# Mutational analysis of a minibinder against a bacterial PPC domain-containing protein

Target, a bacterial PPC domain-containing protein (possibly a single domain of it): MKEYSDGKVYLLRFDRGEEVITGLLNWARERRLEGAFLSGLGAIENPHLGYFDAKKRSYIDKEFEGEFEIASLTGNLAWDDAGGGEGDVEPKGETEPQPIAHIHVVISGPNFLAFGGHLYSAVVSGTVEIAVIPFGSKLERKYKEELNLKLLD

Starting binder, 87 residues: QNELSDPDVQRARILFFRLRLAKRRLEAGDDDAAATVEALSAELREVMGRIGGFSEEDVERYMNMEPDDFDYYFNRRLARLARRRAR

The site was largely acidic. Binder helix 1 lay across target E19, T22, H48, D61, E63 and Y120, while helix 4 met the loop-rich target stretch from D80 to Q98. All structures and binding outcomes described here were predicted by a model, and none was measured. Each variant was built on the incumbent, the best design so far, and compared with it; mutations were carried forward only where stated.

(1) Binder mutations R to Y at position 18 and D to M at position 68 replaced residues that formed a salt bridge with target E63 and touched target K150, respectively. Predicted binding was greatly reduced. Y18 hydrogen-bonded to target E63, and M68 reached target I100 and H102. Binder Q10 lost its hold on target E19 and T22, which may have contributed.

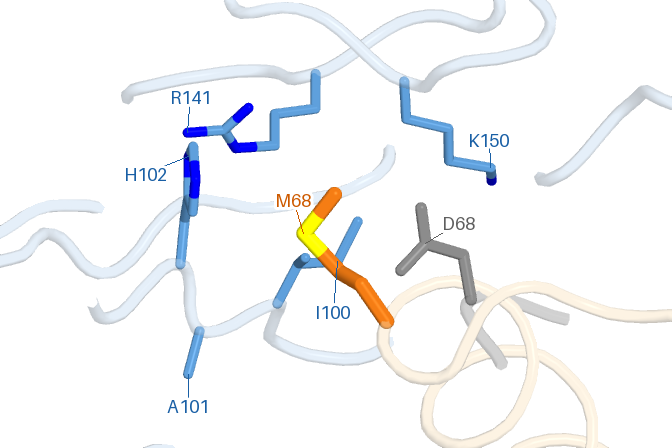
D to M at binder position 68, with the old side chain gray, the new one orange and target residues, including I100, H102 and K150, blue. In every panel, a dashed line is a polar contact in that particular model; the text goes by what most predictions agree on, which may be fewer bonds.

(2) Helix 4 received Y to V at position 73 and A to Q at position 79. Y73 had touched target D88 and hydrogen-bonded to the G85 backbone; A79 had touched target R29. The variant was predicted to bind far worse. Q79 bonded to target E96 and Q98, but V73 kept only the D88 contact, perhaps because valine's side chain cannot hydrogen-bond to the loop.

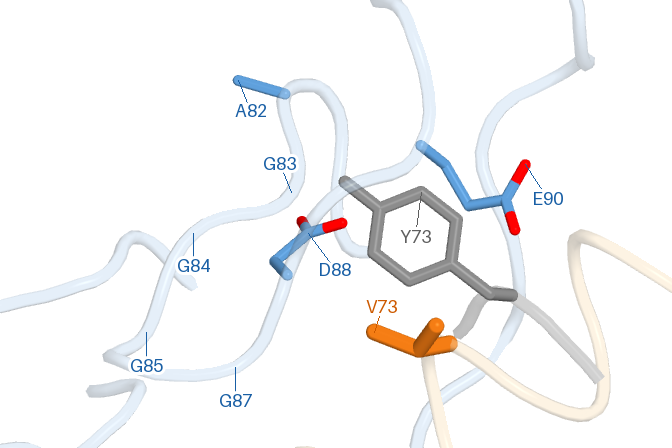
Y to V at binder position 73, near target G85 and D88.

(3) The binder mutations were Q to K at positions 1 and 10. Q1 had grazed target N26 and E30; Q10 had contacted target E18, E19 and T22. The pair came out behind in the prediction. K1 rested on target E30, while K10 shifted a backbone hydrogen bond from target E19 to G17, possibly a poorer anchor.

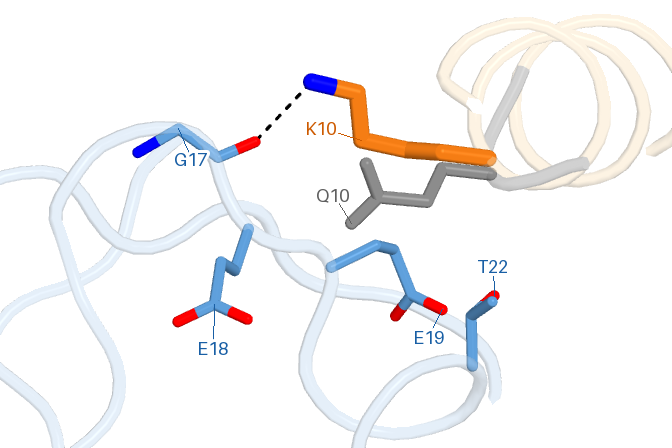
Q to K at binder position 10, with target G17, E18, E19 and T22.

(4) In helix 4, N to Q at position 75 and R to Y at position 77 altered a contact with target Q98 and a salt bridge to target E90. The variant was far inferior by the score. Q75 touched target L25 and Y77 found no stable partner, so lost charge pairing was a plausible cause.

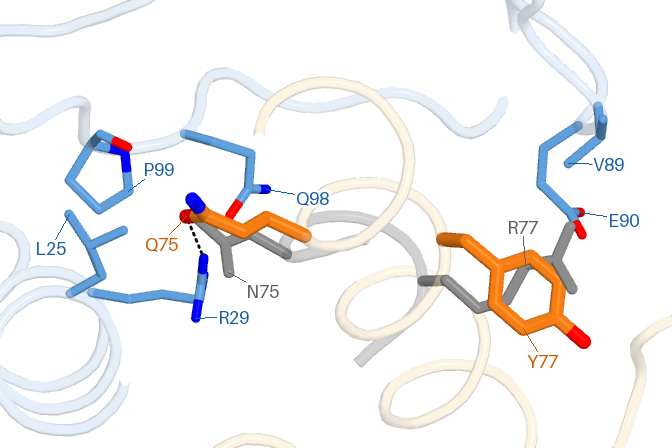
N to Q at binder position 75 and R to Y at 77, near target L25, E90 and Q98.

(5) Helix 1 received R to Y at position 13 and R to Q at position 24. R13 had formed a salt bridge with target E19, touched I21 and hydrogen-bonded to the Y120 backbone; R24 had only brushed the target. Predicted binding fell sharply. No reliable binding geometry emerged, leaving no contacts to interpret.

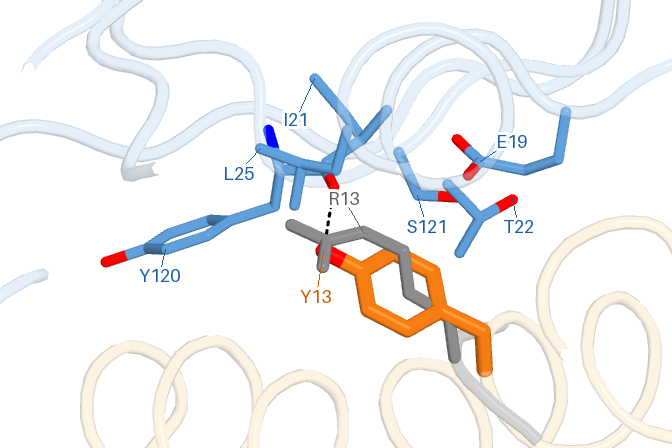
R to Y at binder position 13, with target E19, I21 and Y120.

(6) R to Y at position 13 was next paired with Y to N at position 73, changing the binder's partners for target E19 and G85. This was predicted to weaken binding greatly. The binder shifted, and N73 bonded to the target backbone at G87, V89 and E90. Y13 kept the bond to target Y120 but lacked the salt bridge, a likely liability.

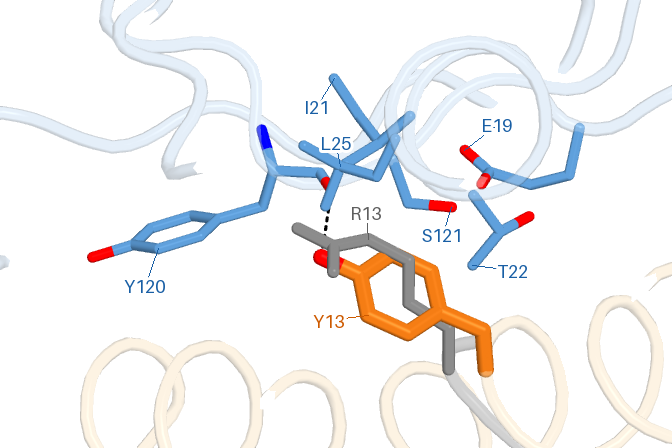
R to Y at binder position 13, with target E19, T22, Y120 and S121.

(7) The binder received L to I at position 4 and R to K at position 80. L4, in a loop, had touched target N26 and R29; R80 had paired with target E90 and E96. Predicted binding was essentially unchanged. I4 retained target N26 and K80 retained target E90, suggesting that the other contacts were dispensable.

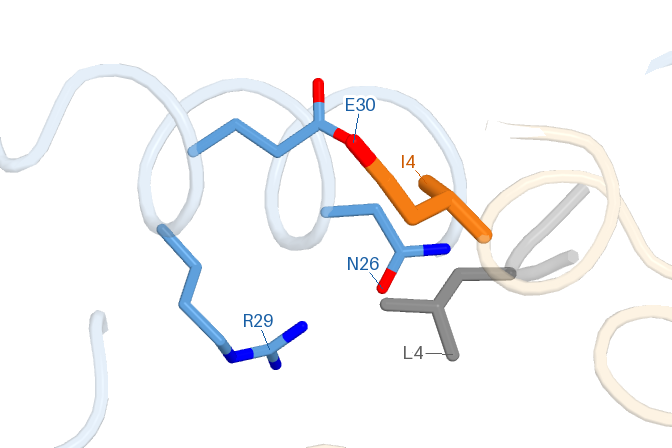
L to I at binder position 4, beside target N26, R29 and E30.

(8) R to K at binder positions 13 and 83 replaced arginines paired with target E19 and E96, respectively. The variant came out far behind in the prediction. Both salt bridges survived, but K13 exchanged target I21 and Y120 for a hydrogen bond to T22. Charge alone apparently could not replace arginine's branched hydrogen-bonding group.

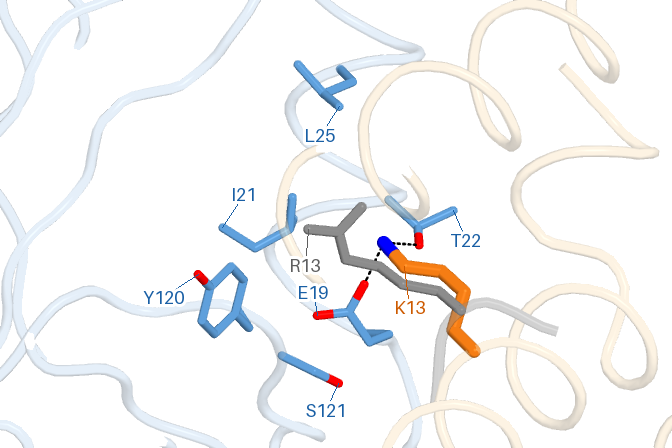
R to K at binder position 13, with target E19, I21, T22 and Y120.

(9) Helix 1 received R to M at position 18 and R to V at position 20. R18 had paired with target E63, whereas R20 had skimmed target Y59 and D61. The variant was predicted to bind much worse. It could not be placed confidently, so blaming the loss of positive charge remained conjecture.

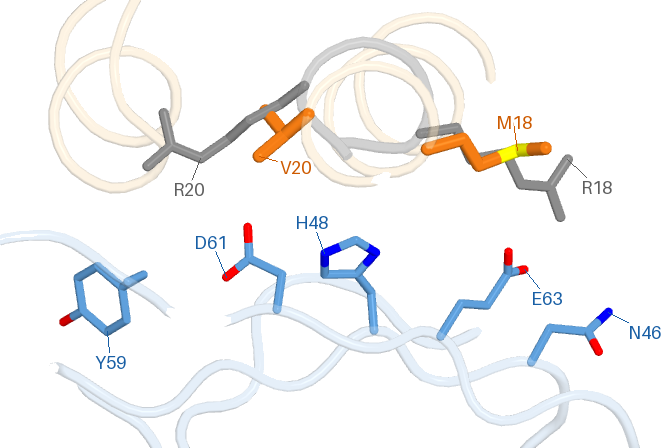
R to M at binder position 18 and R to V at 20, near target Y59, D61 and E63.

(10) The binder mutations were Q to Y at position 10 and Y to R at position 72. Q10 had bonded to the target E19 backbone; Y72 had contacted target D80, A82, E96 and Q98. Predicted binding was severely reduced. The modelled complex was too uncertain to implicate either mutation.

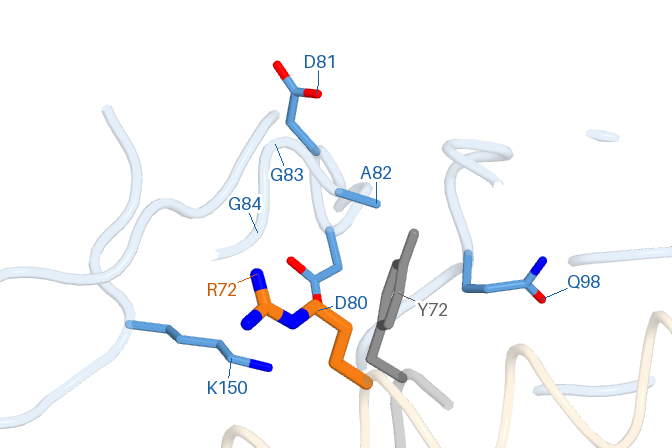
Y to R at binder position 72, with target D80, A82 and Q98.

(11) L to W at position 21 and D to H at position 68 replaced binder residues lying against target H48 and D61, and against target K150, respectively. The variant was predicted to bind better and became the incumbent. W21 lay on target K62 and E63, while H68 touched target Y59 and L149 and hydrogen-bonded to Y120. The rings may have covered this surface more fully, although neither was tested alone.

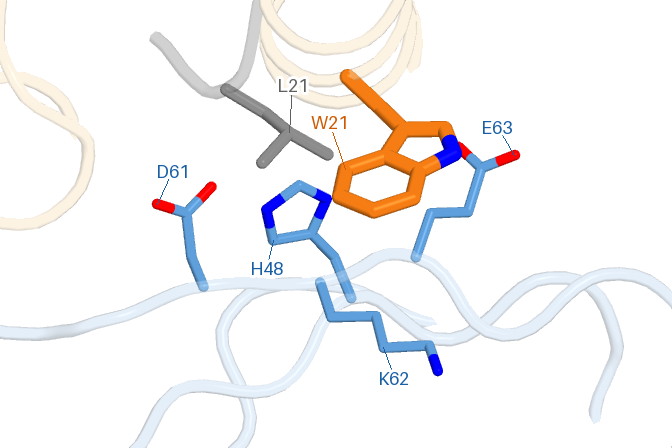
L to W at binder position 21, with target H48, D61, K62 and E63.

(12) The new incumbent received I to R at position 14 and Y to R at position 72. I14 had touched target E19 and V123; Y72 had by then hydrogen-bonded to target D80, Q98 and K150. The two designs were about level in the prediction. R14 kept target V123 and R72 kept target K150. New contacts from binder N2 and E3 to the target helix perhaps offset the losses.

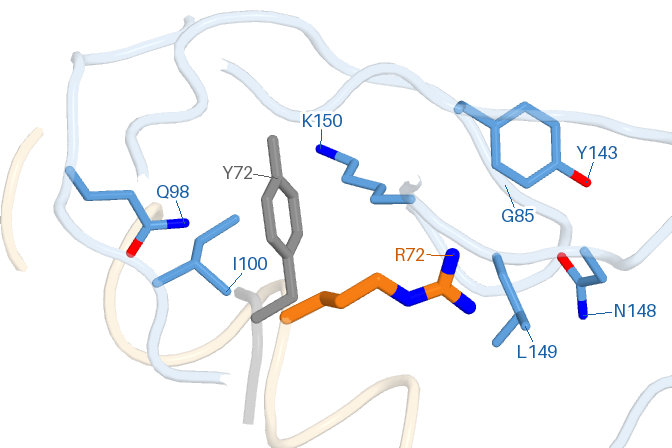
Y to R at binder position 72, with target Q98, I100 and K150.

(13) Early in helix 1, D to L at position 6 and P to K at position 7 replaced residues without persistent target contacts. Predicted binding was improved, and both mutations were kept. L6 leaned on target N26, K7 remained free, and binder Y72 gained a bond to the target G83 backbone. Added packing, a less negative charge or removal of a helical proline could each have helped.

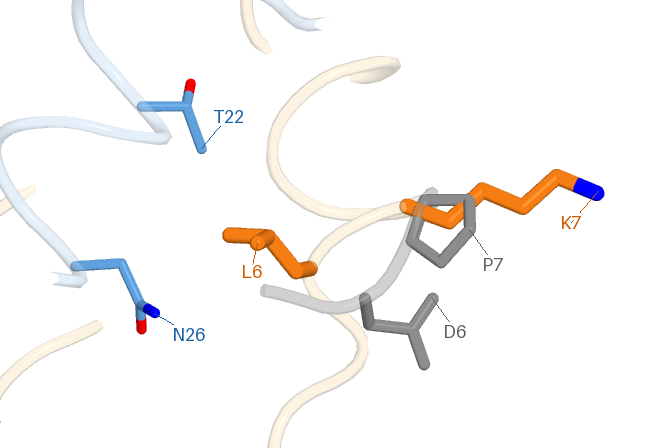
D to L at binder position 6 and P to K at 7, near target T22 and N26.

(14) Helix 4 received P to A at position 67 and Y to N at position 73. P67 had touched target D61 and Y120, and Y73 target D88. The variant was comparable by the score. A67 preserved both contacts, so proline seemed unnecessary, and N73 bonded to the target G87 and V89 backbones without evident gain.

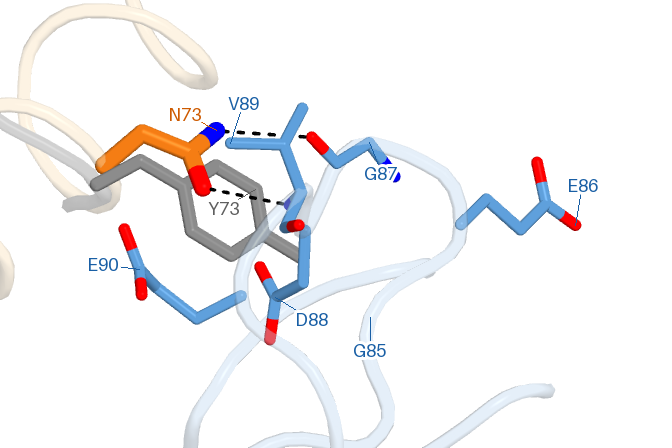
Y to N at binder position 73, beside target G87, D88 and V89.

(15) R to V at position 13 and R to N at position 24 replaced binder arginines then paired with target E19 and D61. The mutations were predicted to weaken binding. V13 touched only target T22 and N24 scarcely reached target D61, making the lost salt bridges a likely cause.

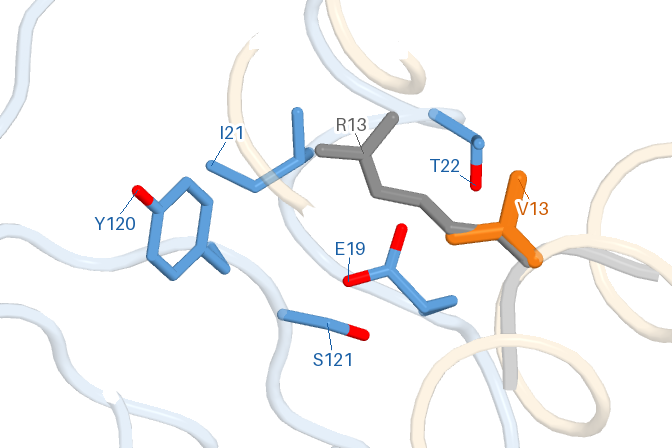
R to V at binder position 13, with target E19, T22 and Y120.

(16) Helix 1 received L to Y at position 6 and Q to H at position 10. L6 had touched target N26, and Q10 target E19 and T22. Predicted binding stayed about the same. Y6 hydrogen-bonded to target E18, and H10 preserved the bond to the target E19 backbone, which may explain its tolerance.

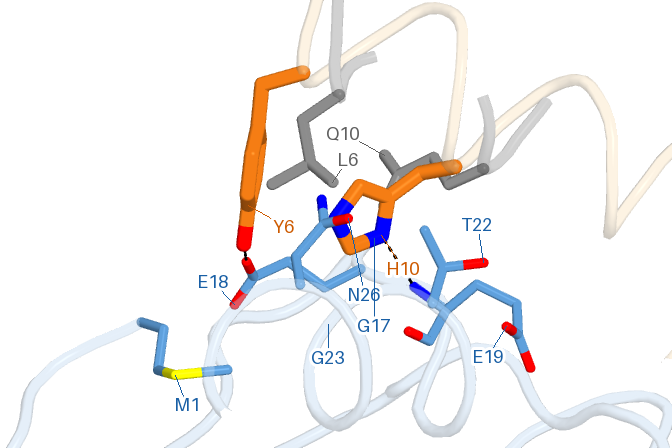
L to Y at binder position 6 and Q to H at 10, near target E18, E19 and N26.

(17) Y to N at position 73 accompanied L to T at position 78. Binder Y73 had rested on target D88, and binder L78 had grazed target R29. The prediction showed no appreciable change. N73 again bonded to the target G87 and V89 backbones, while T78 made no lasting contact. Loss of the salt bridge from binder R76 to target D88 may have cancelled any benefit.

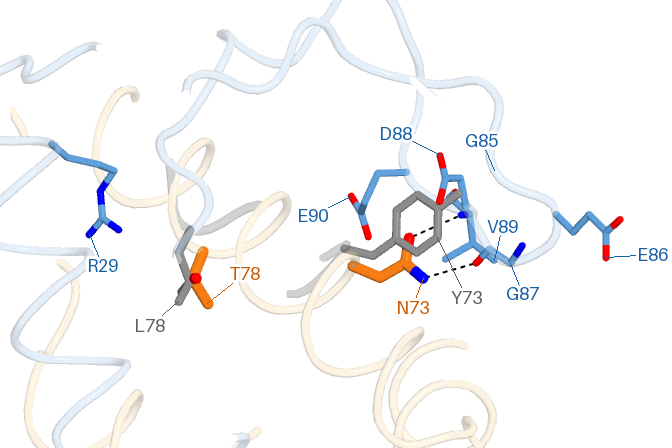
Y to N at binder position 73 and L to T at 78, near target R29, G87, D88 and V89.

The best design was variant 13, which carried L6, K7, W21 and H68. Its interface was confidently modelled, and it was predicted to bind far better than the starting binder.

Final binder: QNELSLKDVQRARILFFRLRWAKRRLEAGDDDAAATVEALSAELREVMGRIGGFSEEDVERYMNMEPHDFDYYFNRRLARLARRRAR

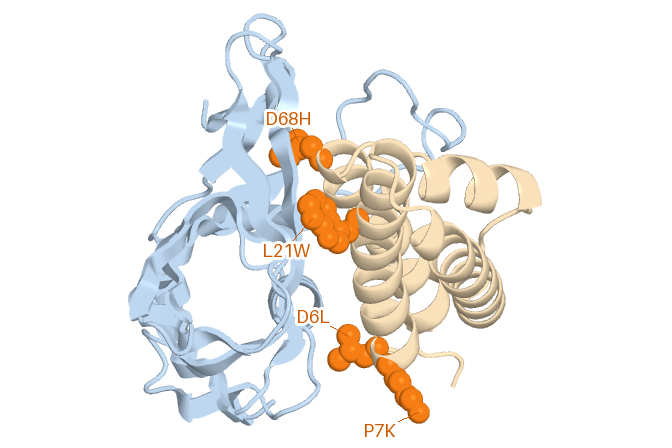
The final complex, with the target pale blue, the binder pale orange and side chains differing from the start as orange spheres.

Overall, the predictions favored basic side chains facing the target's acids: binder R13 at target E19, binder R20 and R24 at target D61, and binder R76, R77, R80 and R83 along target D88 to E96. They also favored rings at binder positions 21 and 68, alongside binder F17 on target H48 and Y120, and leucine with lysine at binder positions 6 and 7. Side chains able to hydrogen-bond to the target backbone suited binder positions 10 (glutamine or histidine) and 73 (tyrosine or asparagine). The predictions disfavored every variant that replaced binder R13, even with lysine, as well as those with lysine or tyrosine at position 10, valine at 73, or uncharged residues at 18 or 77. Because mutations always came in pairs, these single-position preferences remained inferences.